The target is a bacterial RidA family protein.

Target sequence: MRIISTDKAPSAVGHYSQAIVSQGLVFVAGQLAIDPASGALVGDTIEEQVAQVMANLSAILQAAGSSLGQVVKATMFLADMSLFSRANAAYAAALGEHRPARSAVPVSSLPRGGMVEIEVIAEVTPHV

Starting nanobody (VHH), numbered sequentially along the chain: QVQLQESGGGLVQPGGSLRLSCAASGFTDNALLMSWVRQAPGEGREWVSTIVPNTGETYYADSVEGRFTIARDNVKNTLYLLMDSLKSDDTAVYYCARLLISDEGTLLRYWGQGTQVTVSS

The predicted pose of the binder on its target:
């Protein structure tokens, strides 16, 4: 088991890690639209928040020896299901042609008043 | 040296139309999202519309849906906002924006300087 930490994504400010590598997979903690430099929630629209979330996920995955293109499962938590089609468009833009397994569900609230939170599981690039 | 430059604003009567343009220079074709955002006097910035470049999908704020159209011309590297049926509530400075994710996973935001739209009788 390997603990992942990078300053290019929001710091883990509680009893959790940004990500854990185990059994050739990386498990990434749910990401909010927090700017890693300021620590503030950013983005006035769902599209902007998803973009920041995907950037945070990408940074953590890179620190783990992975990438967005290696995601096998994504789970999207939405403050309201009416946000889904717009959230999905920004999420898909960040993944390009890659199509991981995915769930999207509404929740009653998200931390910091966020509109979206996304967690992922990805493959780690093996050494040759 | 990337640049975004808006144009096409002006004074218009209620029910009128305008076309805003946003010329982009120095960008590679890697934008995640392209958007229009507006700011009325004494208010925060309000999102207006977004286009997702790689799919062509478009999205609008409820306040402008059915009246505004976002479009782009990849050859001219220009983003447009076609505004019809303008109301006094549409009075604002309109900004175009581009969002990108860097190779390091950082969100990069680029804004233009804005163009004034004034709707008054």
């Amino acid at each position: 088991m390997r603990i992942i930490s990078t300053d290019k994504a929001p710091s883990a400010v509680g009893h959790y890690s940004q990500a854990i590598v185990s059994q050739g997979l990386v498990f990434v903690a749910g990401q909010l639209a927090i700017d890693p430099a300021s620590g503030a929630l950013v983005g006035d629209t769902i599209e902007e928040q998803v973009a920041q979330v995907m950037a945070n996920l990408s940074a953590i995955l890179q620190a783990a020896g992975s990438s967005l293109g290696q995601v096998v499962k994504a789970t999207m938590f939405l403050a309201d299901m009416s946000l889904f089609s717009r959230a999905n468009a920004a999420y898909a833009a960040a993944l390009g042609e890659h199509r991981p397994a995915r769930s999207a569900v509404p929740v009653s609230s998200l931390p910091r008043g966020g509109m979206v939170e996304i967690e992922v599981i990805a493959e780690v690039t093996p050494h040759v | 040296q990337v640049q975004l430059q808006e144009s096409g604003g002006g004074l218009v009567q209620p029910g009128g139309s305008l076309r805003l343009s946003c010329a982009a220079s120095g960008f590679t074709d890697n934008a995640l999202l392209m958007s229009w955002v507006r700011q009325a006097p004494g208010e925060g910035r309000e999102w207006v519309s977004t286009i997702v470049p790689n799919t062509g999908e478009t999205y609008y704020a409820d306040s402008v849906e059915g009246r505004f159209t976002i479009a782009r011309d990849n050859v001219k590297n220009t983003l447009y906002l076609l505004m019809d049926s303008l109301k006094s509530d549409d009075t604002a400075v309109y900004y175009c924006a581009r969002l990108l994710i860097s190779d390091e996973g950082t969100l990069l935001r680029y804004w233009g300087q804005g163009t004034q739209v004034t709707v008054s009788s």

All structures and effects described here are computed, and none has been measured in an experiment.

## Mutant 1: I101A

The starting design is the first incumbent. I101A shortens its CDR3 residue Ile101, which rests against Met54 and Ala55 on a target helix. Predicted affinity falls sharply. The mutant cannot be placed on the target with confidence, which suggests that alanine leaves too little hydrophobic surface to anchor the loop.

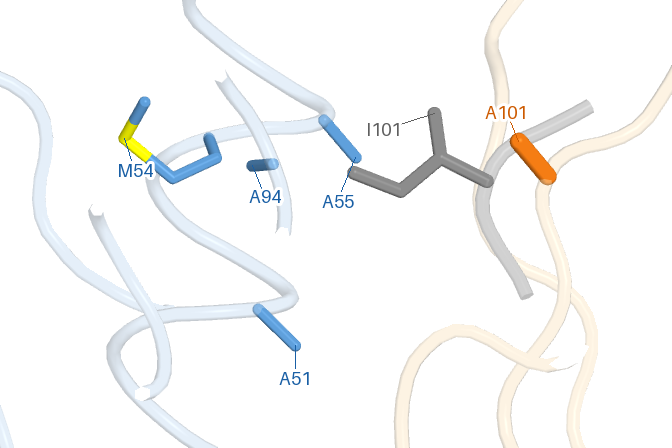
I101A superposed near target Ala51, Met54, Ala55 and Ala94, with the old side chain gray, the new one orange and target residues blue. Each close-up shows one of several predicted models, with close polar atoms joined by dashes; some don't hold up in repeat predictions, and the text doesn't count them.

## Mutant 2: Y59T/D103N/L107K

In the incumbent, CDR2 Tyr59 lies against target Arg86 and Ala89. In CDR3, Asp103 has a backbone hydrogen bond with target Gln62, and Leu107 covers target Ala51 and Gln52. Y59T/D103N/L107K is far inferior by the score and yields no reliable binding mode. Losing the aromatic ring or putting a charge over Ala51 could each be responsible.

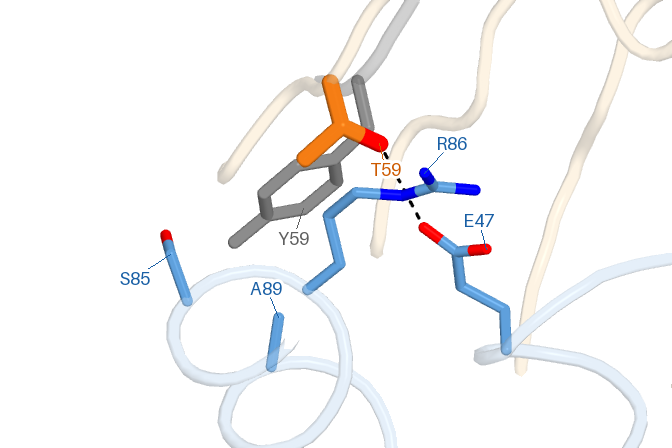
Y59T beside target Glu47, Ser85, Arg86 and Ala89.

## Mutant 3: D103L/E104V/L107Y

D103L/E104V/L107Y removes two CDR3 acids: Asp103, by target Gln62, and Glu104, which only grazes target Lys8, Ala59 and Gln62. It also replaces the leucine over target Ala51 and Gln52 with tyrosine. The set is predicted to destabilize the complex severely. No dependable structure emerges to show which change does the harm.

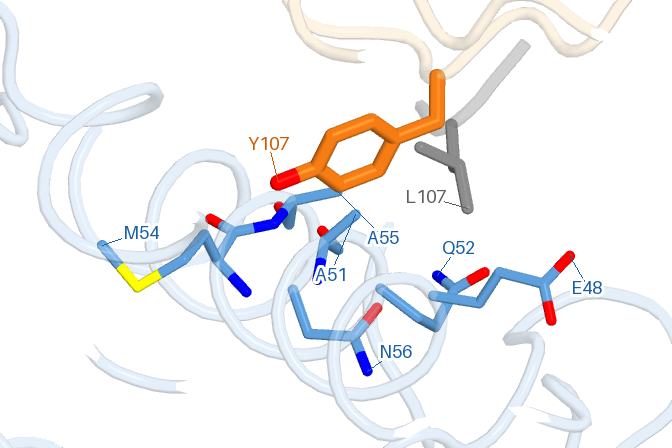
L107Y in a superposition near target Glu48, Ala51, Gln52 and Ala55.

## Mutant 4: L32F/D103L/L107Y

L32F/D103L/L107Y repeats two of those changes and enlarges CDR1 Leu32, which touches target Ala51, Ala93 and Ala94. This mutant is expected to reduce affinity, and its placement is uncertain. The loss is milder than in mutant 3, which could reflect either the added phenylalanine or the retained Glu104 of the binder.

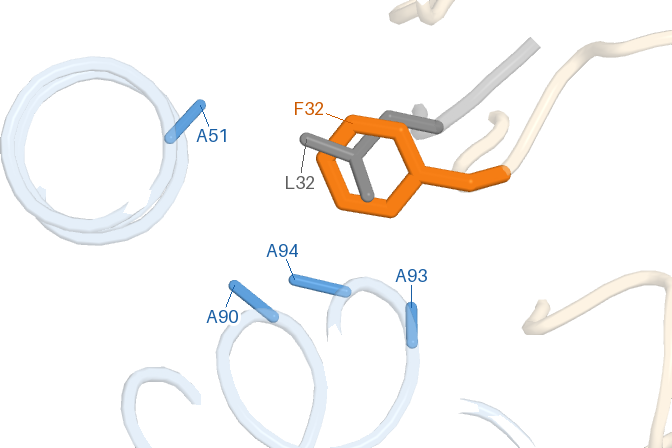
L32F among target Ala51, Ala90, Ala93 and Ala94.

## Mutant 5: L33F/L107F

L33F/L107F makes two binder leucines aromatic: CDR1 Leu33, against target Glu47 and Ala90, and CDR3 Leu107, against target Ala51 and Gln52. Predicted affinity rises, and this mutant becomes the incumbent.

Phe33 keeps the old contacts and adds target Ala89, while Phe107 spans target Ala51 and Ala94. The nanobody shifts, so that its Leu32 leaves the target's alanines, its framework Arg45 meets target Asp44, and its Leu99 gains target Glu47 and Ala51. Broad rings plausibly cover these alanine-rich helices better than leucines do, though the pair does not reveal each ring's share.

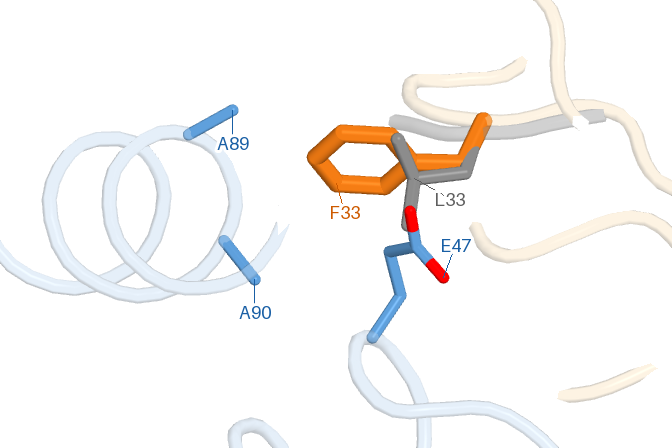
L33F in a superposition near target Glu47, Ala89 and Ala90.

## Mutant 6: L99F/F107R/R109K

Three CDR3 residues change in L99F/F107R/R109K. Leu99 contacts target Glu47, Glu48 and Ala51, Phe107 contacts target Ala51 and Ala94, and Arg109 leans on target Glu48. The mutant is expected to reduce affinity greatly and has no credible pose. Arginine seems a poor partner for alanine methyl groups, and a ring at 99 may crowd the helix.

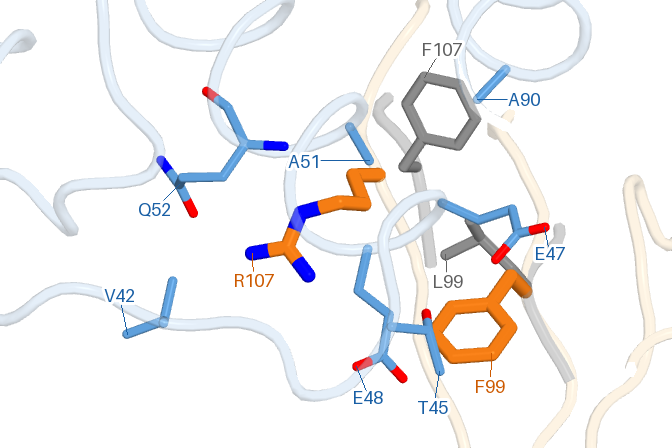
F107R and L99F superposed near target Glu47, Glu48, Ala51 and Gln52.

## Mutant 7: F33W/Y59D/F107V

F33W/Y59D/F107V enlarges the binder's ring over target Glu47, Ala89 and Ala90. It also puts an acid in place of Tyr59, now against target Ser85 and Arg86, and shrinks the side chain over target Ala51 and Ala94. Predicted affinity falls steeply, and the binding geometry is unresolved. The loss of two aromatic surfaces is a plausible cause, so tryptophan cannot be judged separately.

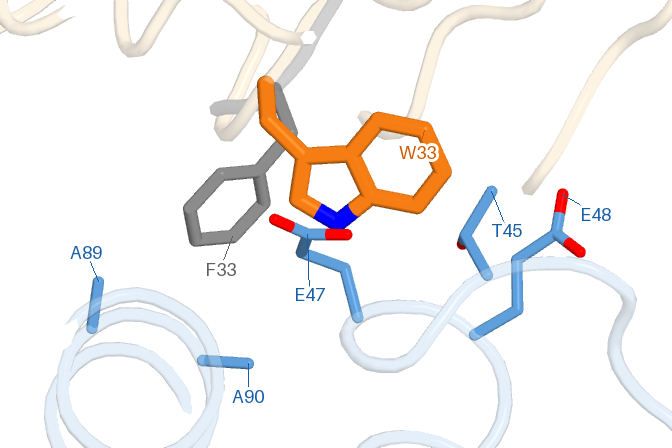
F33W in an overlay with target Glu47, Ala89 and Ala90 nearby.

## Mutant 8: D103R

D103R reverses the charge of binder Asp103, which has had no stable target contact since the nanobody shifted. The mutant is about level by the score, and the incumbent stays. Arginine finds no lasting partner either, which probably explains why the charge matters so little.

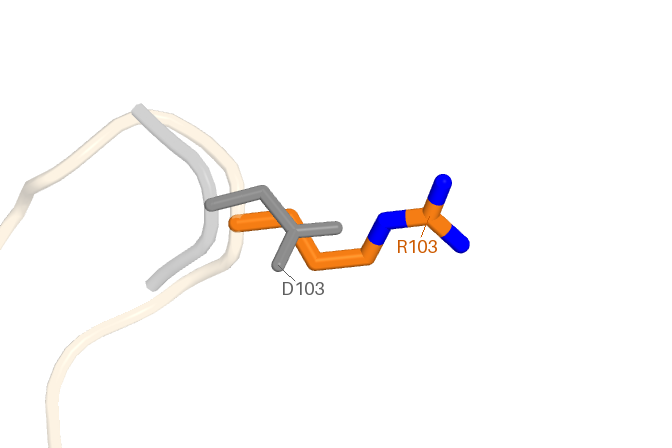
D103R, with no target residue close enough to be drawn.

## Mutant 9: D29I/D103R/E104D

D29I/D103R/E104D combines that reversal with changes at CDR1 Asp29 and CDR3 Glu104. None of the three old residues touches the target consistently. The combination is predicted to stabilize the complex substantially, and all three changes are carried forward.

The nanobody moves again. Its Arg103 reaches Gly96 in a target loop and its Asp104 forms a backbone hydrogen bond with target Ser58, while Ile29 stays out of steady contact. Binder Ile101 gains target Ala51, Ala90 and Ala93, and Phe107 releases target Ala94. The benefit may come from seating Ile101 across both helices. D103R did little alone, so at least one of its companions appears necessary.

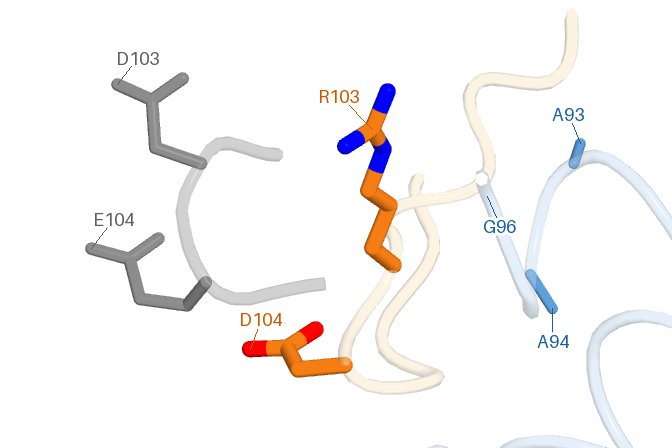
D103R and E104D superposed near target Ala93, Ala94 and Gly96.

## Mutant 10: L32P

L32P puts proline at CDR1 Leu32, which no longer has a regular partner on the target. The mutant is superior by the score and takes over as incumbent. Pro32 makes no steady contact either, so contacts do not explain the gain. Its restricted backbone might help hold the neighboring Phe33 in position.

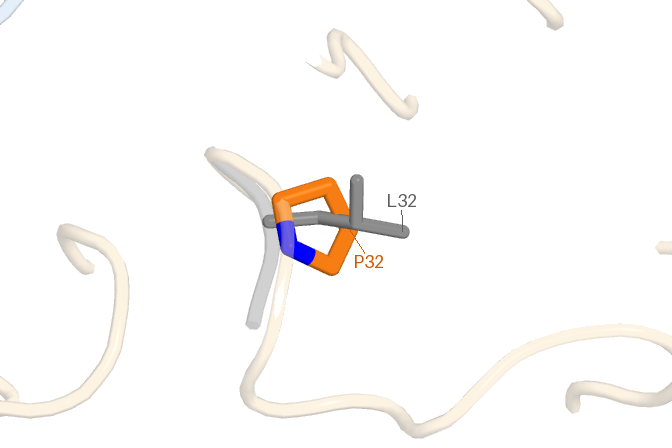
L32P, with no target residue within drawing range.

## Mutant 11: F33L/R103S

Binder Phe33 now covers target Glu47, Ala89, Ala90 and Ala93, and Arg103 touches target Gly96. F33L/R103S restores the original leucine at the first site and shortens the second. Predicted affinity falls a long way, with no trustworthy pose. Reduced coverage of the alanines is a likely cause, although the serine may contribute.

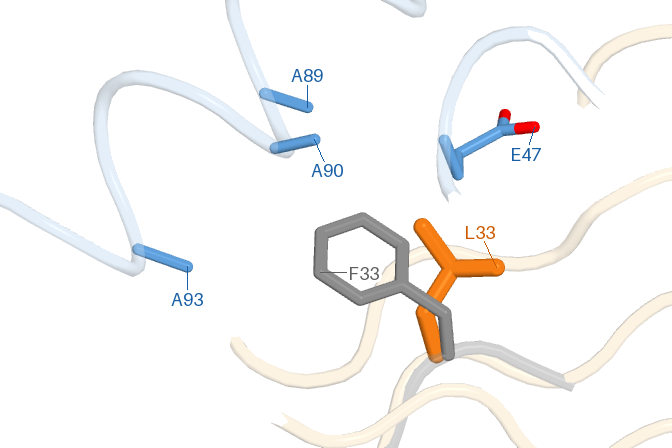
F33L in an overlay beside target Glu47, Ala89, Ala90 and Ala93.

## Mutant 12: F33I/R103P/G105S

F33I/R103P/G105S alters the same two residues along with CDR3 Gly105, which skims target Ala51, Met54, Ala55, Ser58 and Leu68. By the score, the result is markedly inferior.

Ile33 retains only target Ala90, and Pro103 and Ser105 merely brush the surface. Binder Thr50 gains a hydrogen bond to target Glu47. However, the binder loses the Asp104 backbone bond to target Ser58, as well as the Arg109 salt bridge and Trp111 packing with target Asp44. A smaller side chain at 33 and a more constrained CDR3 may together loosen the wider interface.

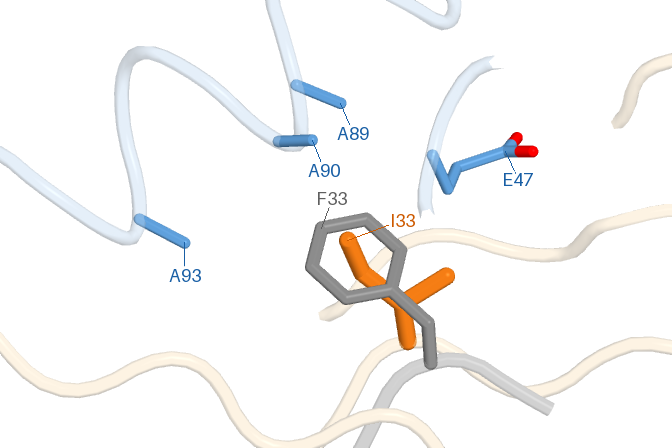
F33I next to target Glu47, Ala89, Ala90 and Ala93.

## Mutant 13: V52Q/L99M

V52Q/L99M lengthens CDR2 Val52, in faint contact with target Ala89, and CDR3 Leu99, which sits against target Glu47, Glu48 and Ala51. The pair is predicted to destabilize the complex strongly. Gln52 now packs against Ala89, while Met99 keeps Glu48 and Ala51 but loses Glu47. These modest differences hardly account for so large a loss, though partly burying an amide or giving up leucine's branched shape could be costly.

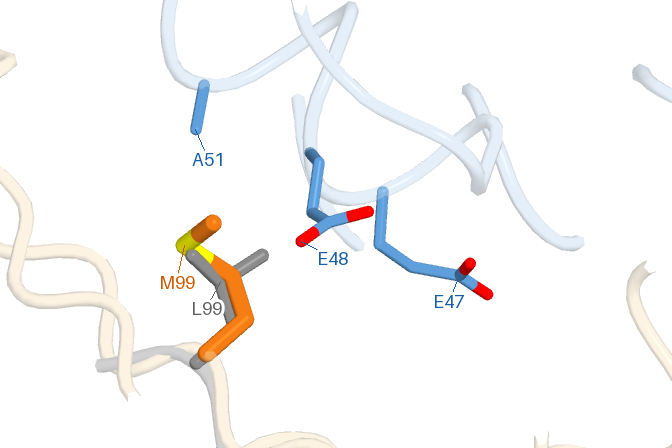
L99M against target Glu47, Glu48 and Ala51.

## Mutant 14: F33M/Y59H

F33M/Y59H replaces two binder aromatics along one target helix: Phe33, whose partners include Ala89, Ala90 and Ala93, and Tyr59, on Ser85 and Arg86. A large fall in predicted affinity follows, and the nanobody has no well-defined position. Flexible methionine and the smaller, more polar histidine probably offer less packing surface.

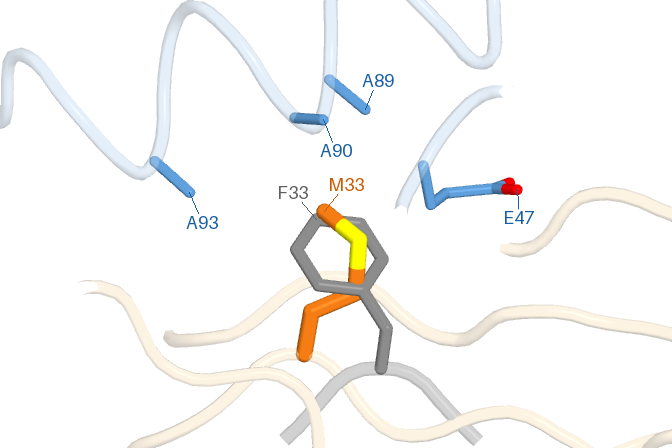
F33M facing target Glu47, Ala89, Ala90 and Ala93.

## Mutant 15: L99E/I101Y

Binder Leu99 lies by target Glu47, Glu48 and Ala51, and Ile101 nestles among target Ala51, Ala90, Ala93 and Ala94. L99E/I101Y is expected to reduce affinity severely. No convincing complex is obtained. The new glutamate would likely be repelled by the target's acids, and tyrosine may be too large for the space between the alanines.

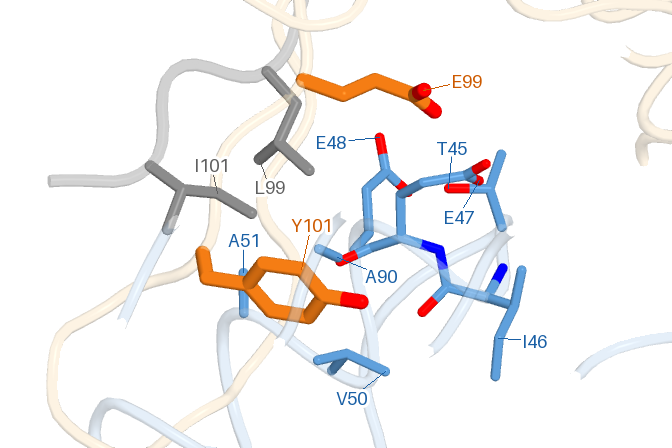
I101Y and L99E superposed near target Glu47, Glu48, Ala51 and Ala90.

## Mutant 16: I101W/S102F/D104L

I101W/S102F/D104L adds hydrophobic bulk along CDR3. Ile101 occupies the target's alanine patch, Ser102 lightly touches target Ala93 and Ala94, and Asp104 has the backbone bond to target Ser58. The mutant is much inferior by the score, with no settled orientation. The larger side chains may keep the loop from lying close to the helices.

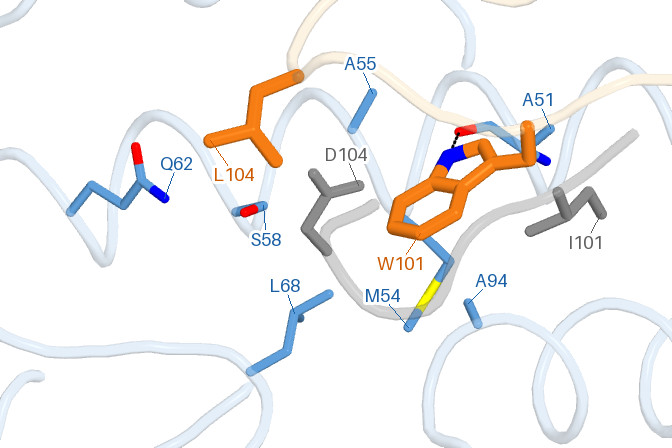
I101W and D104L near target Ala51, Met54, Ser58 and Ala94.

## Mutant 17: F33N/I101T/F107W

F33N/I101T/F107W puts polar groups at binder Phe33 and Ile101, both in contact with target Ala90 and Ala93. It also enlarges Phe107, now over target Ala51, Gln52 and Ala55. Together the changes are predicted to destabilize the complex greatly, and no pose can be assigned with confidence. Alanine side chains offer asparagine and threonine no hydrogen bonds, which may explain the loss whatever the tryptophan does.

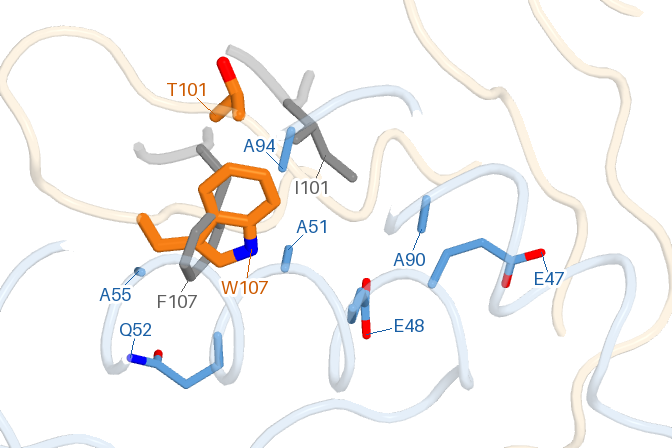
F107W and I101T in an overlay near target Ala51, Gln52, Ala55, Ala90 and Ala94.

## Mutant 18: R103Q

R103Q removes the charge from binder Arg103, which rests on target Gly96. Predicted affinity is essentially unchanged, and the incumbent is kept. Glutamine makes the same contact, suggesting that a positive charge is unnecessary here.

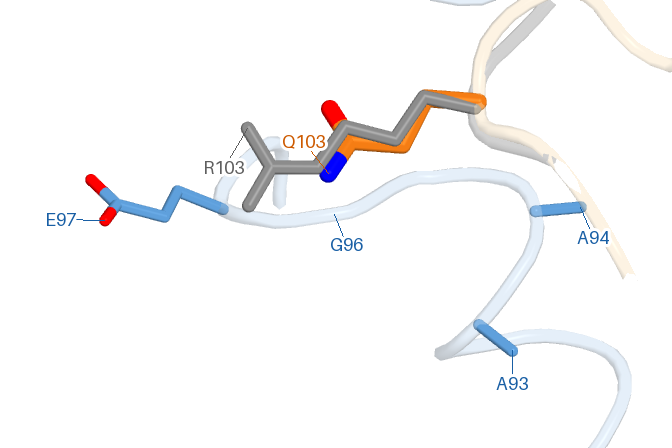
R103Q beside target Ala93, Ala94, Gly96 and Glu97.

## What the target wants from a binder

The best design overall is mutant 10, which carries D29I/L32P/L33F/D103R/E104D/L107F. Its predicted affinity is far above that of the start, and its interface is modelled with confidence.

Final sequence: QVQLQESGGGLVQPGGSLRLSCAASGFTINAPFMSWVRQAPGEGREWVSTIVPNTGETYYADSVEGRFTIARDNVKNTLYLLMDSLKSDDTAVYYCARLLISRDGTFLRYWGQGTQVTVSS

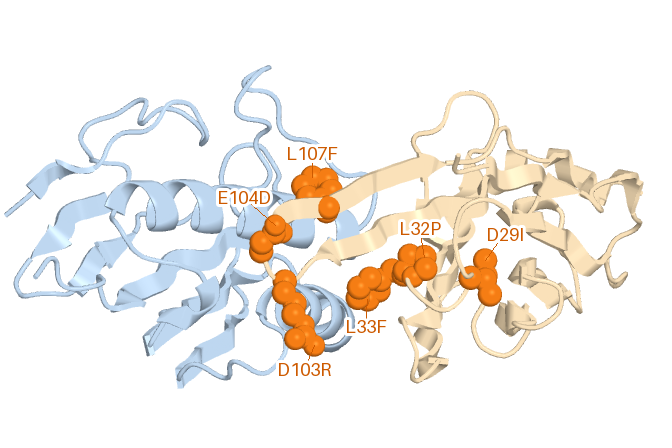
The whole final complex, with the target pale blue, the binder pale orange and the side chains that differ from the start as orange spheres.

The predictions favor closely fitted hydrophobic side chains over the target's helical patch of Ala51, Ala89, Ala90, Ala93 and Ala94. On the binder, that means phenylalanine at 33 and 107, leucine at 99 and isoleucine at 101. Of these positions, only 101 was changed alone, so the other preferences rest on combined changes.

Around that core, the favored design meets the target's acids with complementary groups. Binder Arg45 forms a salt bridge with target Asp44, Arg109 pairs with target Asp44 and Glu48, and Trp111 hydrogen-bonds to Glu48. Binder Trp47 and Tyr59 pack against target Arg86, and Asp104 has its backbone bond to target Ser58. Position 103 accepts arginine or glutamine, and proline is favored at 32 despite having no steady contact.

The predictions argue against trimming binder Ile101 to alanine. With less certainty about individual changes, they also disfavor removing the ring at 33, replacing Tyr59 with a smaller polar residue, placing large aromatics at 99 or 101, and putting polar or charged side chains over the target's alanine patch.